The target is La-related protein 1 (isoform 2), in this construct: MGSSHHHHHHSQELLKDYIKRQIEYYFSVDNLERDFFLRRKMDADGFLPITLIASFHRVQALTTDISLIFAALKDSKVVEIVDEKVRRREEPEKWPLPP

The starting binder is an antibody Fv: VH: QVQLQESGPGLVAPSQSLSITCTVSGFSLEFESINWVRQPPGKGLEWLGMIAQGDITSYNSALKSRLSISKDNSKSQVFLKMNSLHTDDTARYYCARQGPSGGMYWGQGTTVTVSS VL: DIVLTQSPASLSASVGETVTITCRASGNLNNHLAWYQQKQGKSPQLLVYYASYLEDGVPSRFSGSGSGTQYSLKINSLQPDDFGSYYCQHDGLSVTFGGGTKLEIK

In silico complex, binder last:
Amino acid sequence: MGSSHHHHHHSQELLKDYIKRQIEYYFSVDNLERDFFLRRKMDADGFLPITLIASFHRVQALTTDISLIFAALKDSKVVEIVDEKVRRREEPEKWPLPP
Amino acid sequence: QVQLQESGPGLVAPSQSLSITCTVSGFSLEFESINWVRQPPGKGLEWLGMIAQGDITSYNSALKSRLSISKDNSKSQVFLKMNSLHTDDTARYYCARQGPSGGMYWGQGTTVTVSS
Amino acid sequence: DIVLTQSPASLSASVGETVTITCRASGNLNNHLAWYQQKQGKSPQLLVYYASYLEDGVPSRFSGSGSGTQYSLKINSLQPDDFGSYYCQHDGLSVTFGGGTKLEIK
Repeated sequence: MGSSHHHHHHSQELLKDYIKRQIEYYFSVDNLERDFFLRRKMDADGFLPITLIASFHRVQALTTDISLIFAALKDSKVVEIVDEKVRRREEPEKWPLPP
Repeated sequence: QVQLQESGPGLVAPSQSLSITCTVSGFSLEFESINWVRQPPGKGLEWLGMIAQGDITSYNSALKSRLSISKDNSKSQVFLKMNSLHTDDTARYYCARQGPSGGMYWGQGTTVTVSS
Repeated sequence: DIVLTQSPASLSASVGETVTITCRASGNLNNHLAWYQQKQGKSPQLLVYYASYLEDGVPSRFSGSGSGTQYSLKINSLQPDDFGSYYCQHDGLSVTFGGGTKLEIK
């Protein structure tokens, strides 16, 4: 077995990748076309609070650490973070539903 | 269309193992969680466990030692295995896709009878 | 583990009545609660998710409410198709179901 530092770093990179891909899936066109709950919770600019995303069962199964979610999404080409909120980068205002 | 279909053995003897397959379509099995739930005749719903992204599993603690859930994303299939069957394991077995907000979308279920 | 206590366990009502089913939790659910209808011989069907949002296609006479440890499902103006069993469900790190409520025609 290698050093625990090496295994910790490798596992954390894999975990961040799982977190990123899970959240990017929620904001995928395929999901958003069907996911009226997410779209109803979006503000007019297409943002969802990161705390709401962190509360989802599948995200909680990966982590309860909000800062790790921020770190995982930092380099995403699919979503962007502004003021602790997350939205799809492309056409973000297309998806919100009227209240 | 989201669809889930369970396929199981119907009748199984006590002390044997149960294997049920859930075949899914209309969503990404890689990124979605699939739950297994059973319902004994005339009784309520009992959660057995789930599998999610990265083959991460969670099990009902009372049943954990007898359960194994796995999946094959390329075949769109999820597998439930339960060992050491007893007549109390007679139930309708369901697989269900869980949405991000927690709501479940259920298959039709398959009945398993454990009897000599 | 969260324990859900659903009440009443059974209920008789007439078409046109309004009924309320409650689900009490042993800890805060943060609105992660769903309601299902199950007709005899059929799979459960989602009615309400995240405590208060109706699933598409569910009639507006159904409504969910509550927060924290106390949640309710209200069915206004019961129709013949509404009779069956109802379950609440919490989806934390593990999943828990309430014991169910059987709604029968009077």

The site is mostly helical. Target residues Tyr18, Arg21, Gln22 and Tyr25 form one patch, Asp35 through Lys41 another, and Ser55 through Leu62, including His57 and Arg58, a third. Antibody residues always carry a VH or VL label here, and unlabelled ones belong to the target. Numbering runs sequentially along each chain.

All structures and outcomes below are computed predictions, and none has been measured in the lab. Each design is built from, and compared with, the best so far, called the working design.

The first swap is VH Gly54→Leu, in CDR-H2, where the glycine only grazes Tyr18. It is predicted to strengthen binding greatly, and becomes the working design. The leucine rests against Tyr18, as VH Phe31 now does, while the backbones of VH Ser28 and VH Glu30 gain hydrogen bonds to Tyr25 and Tyr18, respectively. A hydrophobic side chain probably covers aromatic surface that glycine leaves exposed.

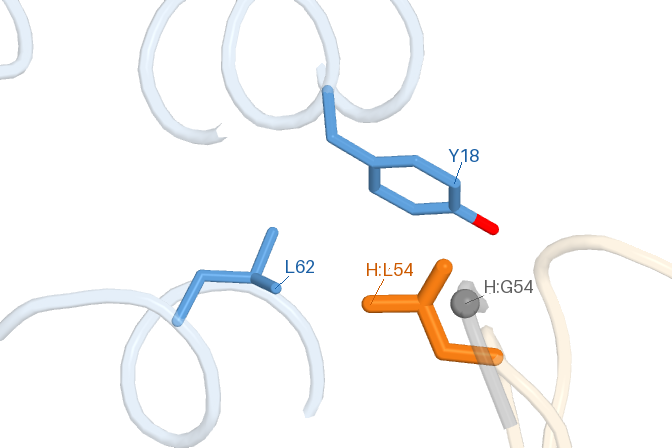
VH Gly54→Leu beside Tyr18 and Leu62, with the old residue in gray, the new one in orange and target residues in blue. Only one of the repeated predictions is pictured each time, with dashes for its possible hydrogen bonds; only those that persist from model to model count as bonds in the text.

Next comes VH Phe27→Trp + VH Glu30→Gln + VL Gly92→Glu. The phenylalanine brushes Tyr25 and Arg34, the glycine brushes His57, and VH Glu30 makes a salt bridge with Arg21 besides its backbone bond to Tyr18. The combination is predicted to weaken binding sharply. All three new residues make only glancing contacts. Losing the charge pair with Arg21 is a plausible cost, though this design cannot separate the swaps.

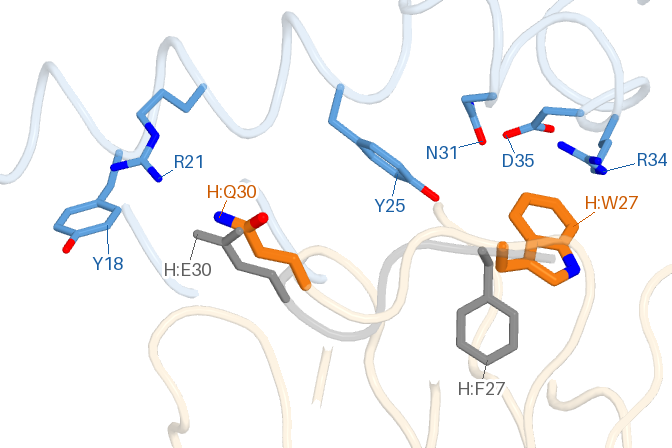
VH Glu30→Gln and VH Phe27→Trp, with Tyr18, Arg21, Tyr25 and Arg34.

In CDR-H3, VH Pro100→Ser replaces a proline that lies against Tyr26 and Phe56 and shares a backbone hydrogen bond with His57. The swap is predicted to weaken binding. Serine keeps both aromatic contacts and bonds to Asp35, but the His57 bond goes, as do the CDR-H1 backbone bonds to Tyr18 and Tyr25. In this setting, proline's rigidity may be worth more than the new polar contact.

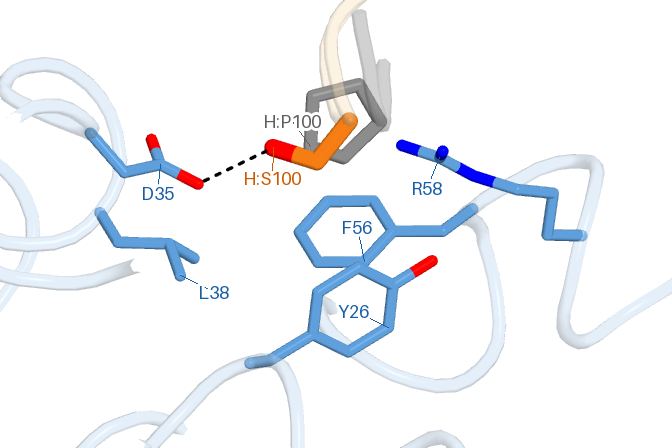
VH Pro100→Ser among Tyr26, Asp35, Leu38, Phe56 and Arg58.

VH Gln98→His changes another CDR-H3 residue, one that sits against His57. Predicted binding is much weaker. The new histidine hardly reaches His57, and VH Phe31 and VH Gln53 lose their packing with Tyr18. A stiff ring may be unable to follow the path of the flexible glutamine.

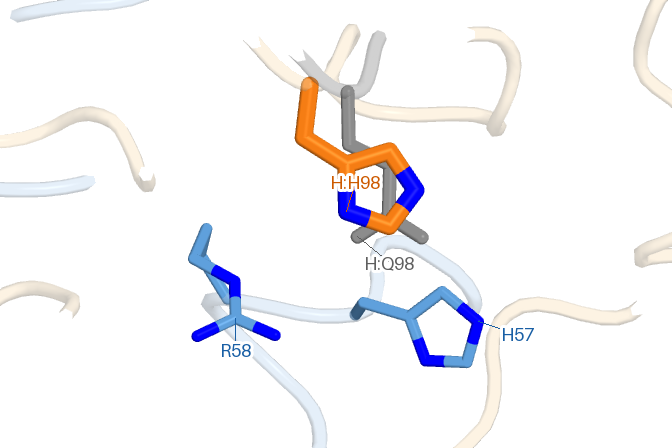
VH Gln98→His next to His57 and Arg58.

Back in CDR-H2, VH Gln53→Val removes a glutamine that contacts Tyr18 and Arg58 and hydrogen-bonds to the arginine's side chain and backbone. This is predicted to weaken binding considerably. Valine touches Tyr18 and Leu62 but cannot make those bonds, and its small hydrophobic surface is probably too little compensation.

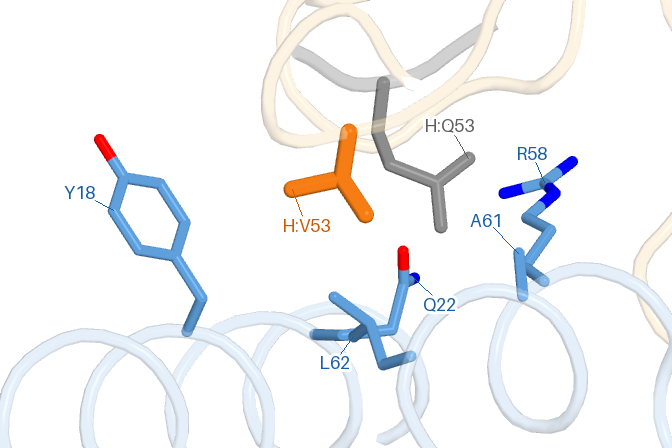
VH Gln53→Val with Tyr18, Gln22, Arg58, Ala61 and Leu62.

The next design is VH Phe31→Val + VL Tyr49→Phe + VL Asp56→Lys. VH Phe31 nestles among Tyr18, Arg21, Gln22 and Tyr25, the framework residue VL Tyr49 meets Phe37, and VL Asp56 pairs with Arg40. Together the swaps are predicted to weaken binding, and the antibody shifts on the target. VL Phe49 still meets Phe37, but the valine only skims Gln22 and Arg58, and the lysine finds no stable partner. Both the lost aromatic packing and the reversed charge could contribute.

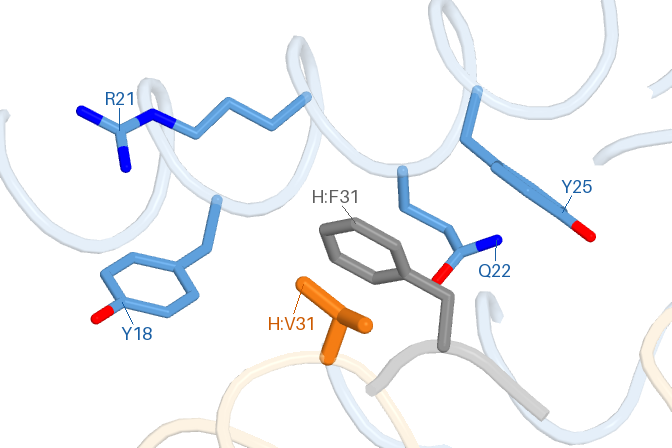
VH Phe31→Val facing Tyr18, Arg21, Gln22 and Tyr25.

VH Gly99→Leu adds a side chain at a CDR-H3 position that lightly touches His57. The change is predicted to weaken binding by a wide margin. Leucine gains little contact with His57 or Arg58, and VH Ser28 loses its hold on Tyr25. The loop may depend on glycine's small size or its unusual backbone freedom.

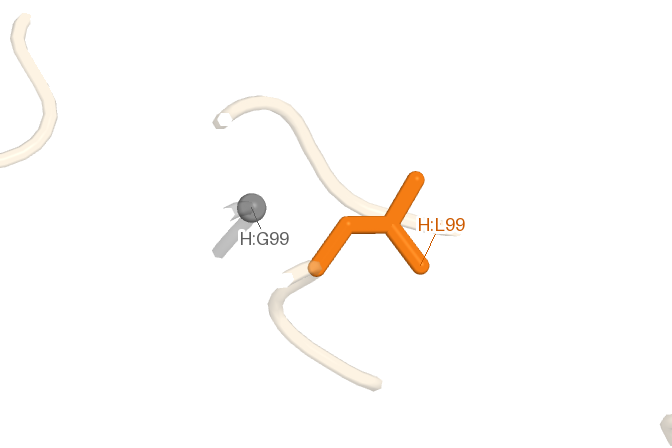
VH Gly99→Leu, with no target residue near enough to be drawn.

In CDR-H1, VH Ser33→Met lengthens a residue that lies against Arg58. Modelled binding becomes much weaker. Methionine contacts both His57 and Arg58, but its neighbours rearrange: VH Glu32 gains a salt bridge to Arg58, while VH Ala52 loses its packing there and the backbone bonds to Tyr18 and Tyr25 disappear. The space may be too tight for a long side chain.

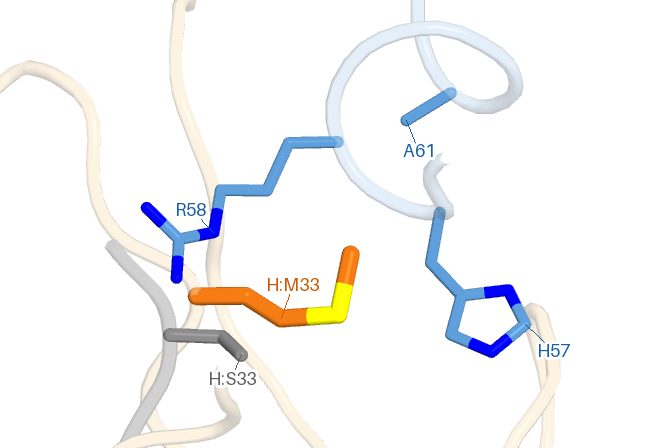
VH Ser33→Met near His57, Arg58 and Ala61.

VH Phe27→Trp now appears alone, at its loose contact with Tyr25 and Arg34. It is predicted to weaken binding. Tryptophan settles against Arg34, but the adjacent VH Ser28 loses its packing and hydrogen bond with Tyr25. The larger ring may nudge CDR-H1 out of place, and could account for part of the earlier loss when it was combined with other swaps.

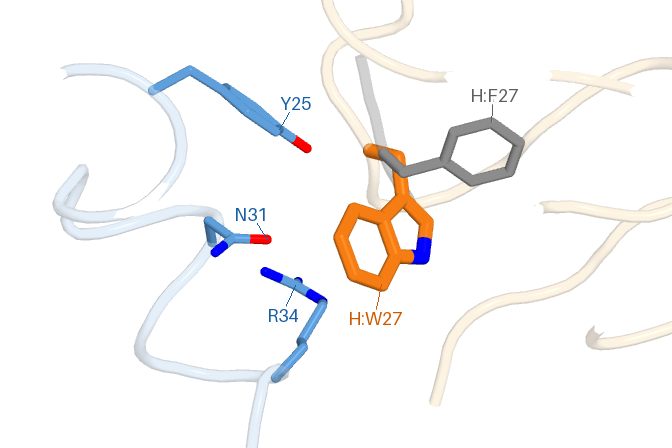
VH Phe27→Trp alongside Tyr25, Asn31 and Arg34.

VH Ser33→Asp puts a negative charge where the serine meets Arg58. This is predicted to weaken binding greatly. Aspartate forms a salt bridge with Arg58 and a hydrogen bond with His57, so its own contacts do not explain the result. Backbone bonds are lost elsewhere, including that between VH Pro100 and His57. Taken with methionine, it suggests that this position prefers something small and neutral.

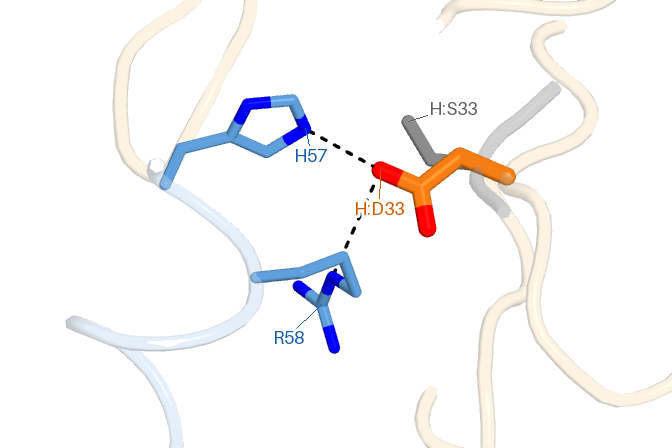
VH Ser33→Asp beside His57 and Arg58.

Another combination is VH Pro100→Ser + VL His32→Lys + VL Gly92→Ser. The proline contacts Tyr26, Phe56 and the His57 backbone, while VL His32 leans on His57 and VL Gly92 grazes it. The set is predicted to strengthen binding, and all three swaps enter the working design.

VH Ser100 bonds to Asp35 and lies against Leu38 and Phe56, VL Lys32 bonds to the Ser55 backbone, and VL Ser92 still only grazes His57. CDR-H1 trades some contacts with Tyr18 and Tyr25 for bonds to His57 and Arg58. Since VH Pro100→Ser alone is unfavorable, one or both VL swaps seem to tip the balance, either directly or by changing how that serine fits.

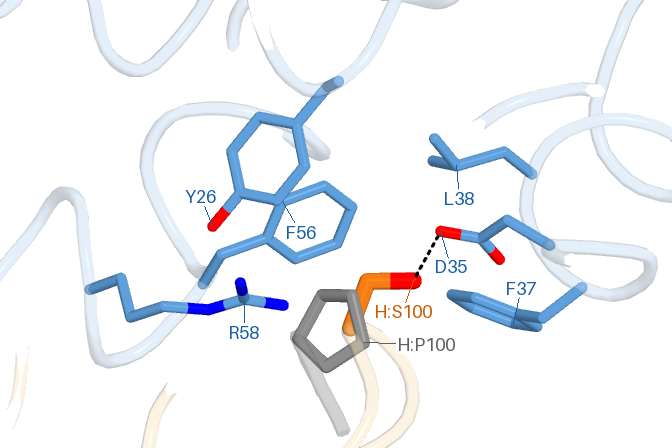
VH Pro100→Ser with Tyr26, Asp35, Phe37, Leu38 and Phe56.

From this new base, VH Ser28→Leu replaces a serine now in only faint contact with Tyr25. The swap is predicted to weaken binding markedly. Leucine does pack against Tyr25 and nothing else notably changes, so the contacts leave this outcome unexplained.

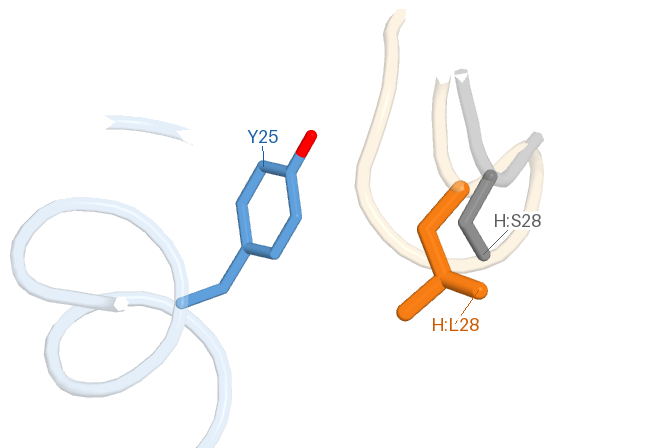
VH Ser28→Leu next to Tyr25.

VH Gln53→Phe revisits the CDR-H2 glutamine, which at this stage touches Leu62 and bonds to the Arg58 backbone. It is predicted to strengthen binding and is carried forward. The ring lies against Tyr18 and Arg21, although the glutamine's bond is gone, as is the backbone bond from VH Phe31 to Gln22. A broad, flat ring suits both tyrosine and arginine, and may repay lost polar contacts in a way that valine, tried on an earlier working design, cannot.

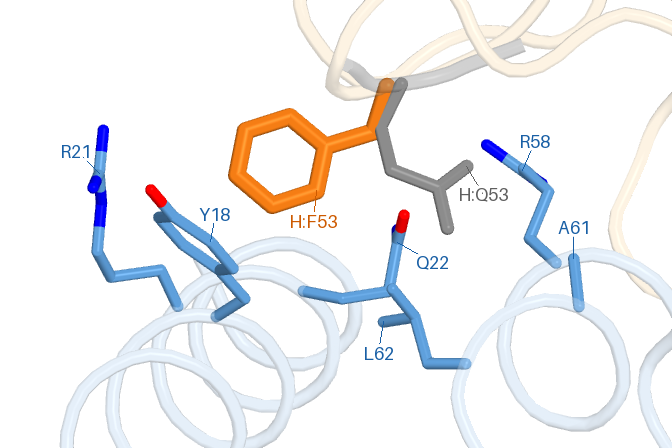
VH Gln53→Phe among Tyr18, Arg21, Gln22, Arg58 and Leu62.

VH Gly99→Pro alters the CDR-H3 glycine, which now skims His57 and Arg58. Predicted binding weakens steeply. Proline makes only a slight contact with Arg58, while VH Glu32 loses its salt bridge to that arginine and VH Ser33 its packing with His57. Like leucine, proline adds bulk and restricts the backbone, supporting the idea that this loop needs glycine.

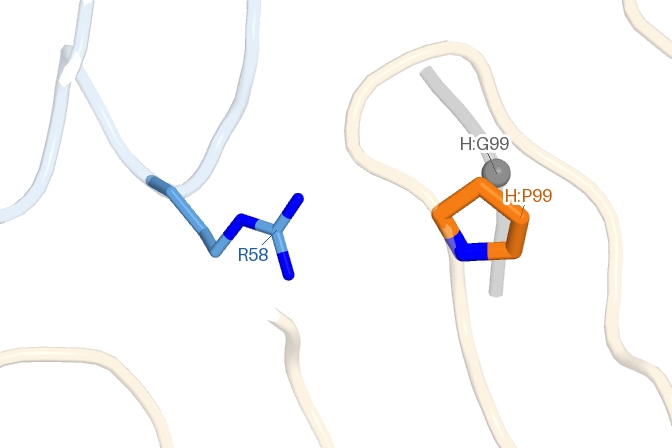
VH Gly99→Pro near Arg58.

VH Glu32→Ser + VH Phe53→Trp + VH Gln98→Val changes each heavy-chain CDR. The glutamate packs and hydrogen-bonds with Tyr25 and pairs with Arg58, the phenylalanine covers Tyr18 and Arg21, and the glutamine meets His57. The design is predicted to weaken binding severely. The antibody cannot be placed reliably on the target, so there are no new contacts to interpret. Disturbing several anchors together may be too much, but no single swap can be blamed.

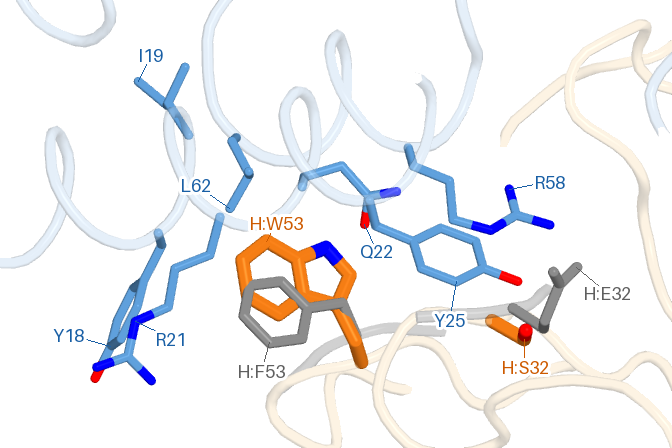
VH Phe53→Trp and VH Glu32→Ser, with Tyr18, Arg21, Tyr25 and Arg58.

VH Ser28→Leu + VH Phe31→Asn + VH Glu32→Tyr concentrates on CDR-H1. The serine brushes Tyr25 and Asp30, the phenylalanine lies across Arg21, Gln22 and Tyr25 with its backbone bonded to Arg58, and the glutamate links Tyr25 and Arg58. Binding is predicted to be far weaker, again with no trustworthy bound arrangement. The leucine is already unfavorable alone, and removing the VH Phe31 ring and a salt bridge could add to the cost.

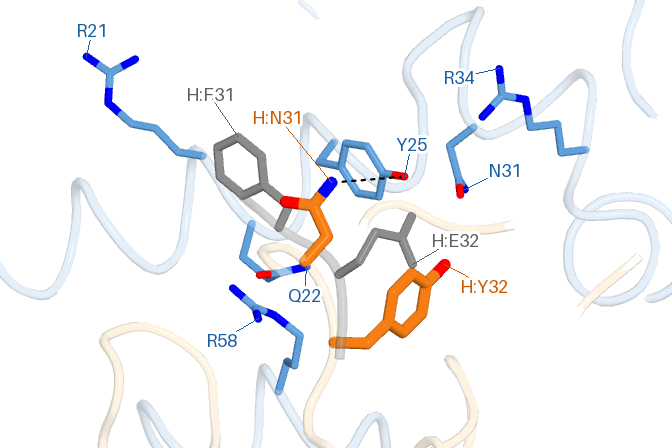
VH Phe31→Asn and VH Glu32→Tyr, with Arg21, Gln22, Tyr25 and Arg58.

VH Ala52→Met extends a CDR-H2 residue that just reaches Arg58. The swap is predicted to strengthen binding and joins the working design. Methionine fits against His57, Arg58 and Ala61. VH Phe31 regains its backbone bond to Gln22, VH Met50 meets His57, and VL Tyr50 meets Lys41. The flexible, nonpolar side chain probably fills space that alanine leaves empty.

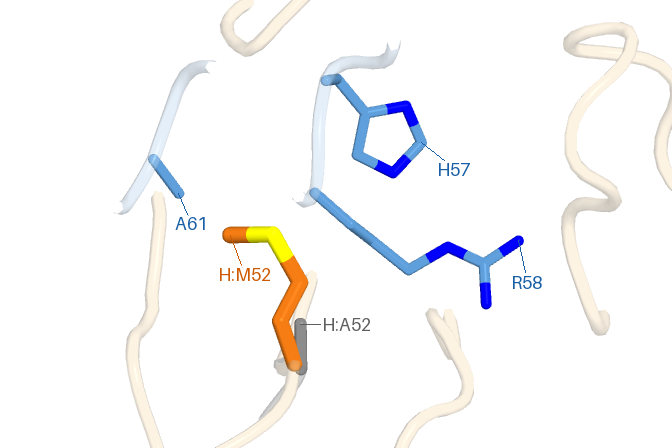
VH Ala52→Met beside His57, Arg58 and Ala61.

That makes this the best design overall, predicted to bind much more strongly than the start and modelled with a confident interface. It carries VH Ala52→Met + VH Gln53→Phe + VH Gly54→Leu + VH Pro100→Ser + VL His32→Lys + VL Gly92→Ser.

Its sequence is: VH: QVQLQESGPGLVAPSQSLSITCTVSGFSLEFESINWVRQPPGKGLEWLGMIMFLDITSYNSALKSRLSISKDNSKSQVFLKMNSLHTDDTARYYCARQGSSGGMYWGQGTTVTVSS VL: DIVLTQSPASLSASVGETVTITCRASGNLNNKLAWYQQKQGKSPQLLVYYASYLEDGVPSRFSGSGSGTQYSLKINSLQPDDFGSYYCQHDSLSVTFGGGTKLEIK

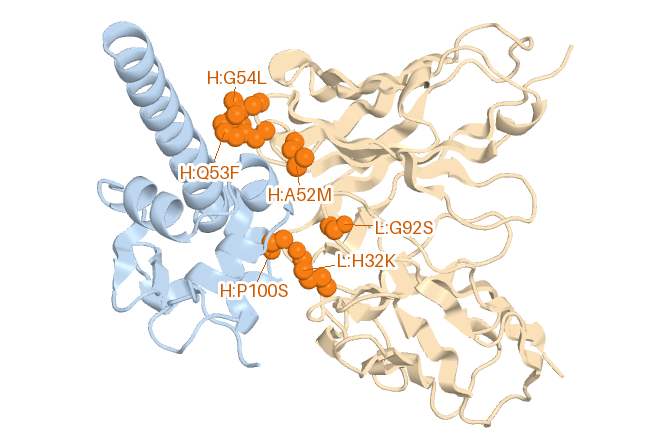
The whole final complex, with the target in pale blue, the antibody in pale orange and side chains that differ from the start as orange spheres.

Against this target, the predictions most clearly favor a hydrophobic CDR-H2: VH Met52 against His57, Arg58 and Ala61, an aromatic VH Phe53 against Tyr18 and Arg21, and VH Leu54 on Tyr18. Each improves predicted binding as a single swap. They also favor keeping the CDR-H1 core, with the VH Phe31 ring across Arg21, Gln22 and Tyr25, flanked by VH Glu30 and VH Glu32 paired with Arg21 and Arg58. That evidence is less direct, since these residues change only in combinations.

Near His57 and Arg58, the preferred residues are a small, neutral VH Ser33, a flexible VH Gln98 and a glycine at VH 99. VH Ser100, bonded to Asp35, is favored only in the company of VL Lys32 and VL Ser92. VL Tyr49, VL Tyr50 and VL Tyr53 complete the interface by covering Phe37, Arg40 and Lys41.

The predictions argue against extra bulk at VH 27, VH 28, VH 33 and VH 99, against histidine at VH 98, and against valine at VH 53. They also caution against judging a swap by its own new contacts, because even an added salt bridge can come with weaker predicted binding across the interface as a whole.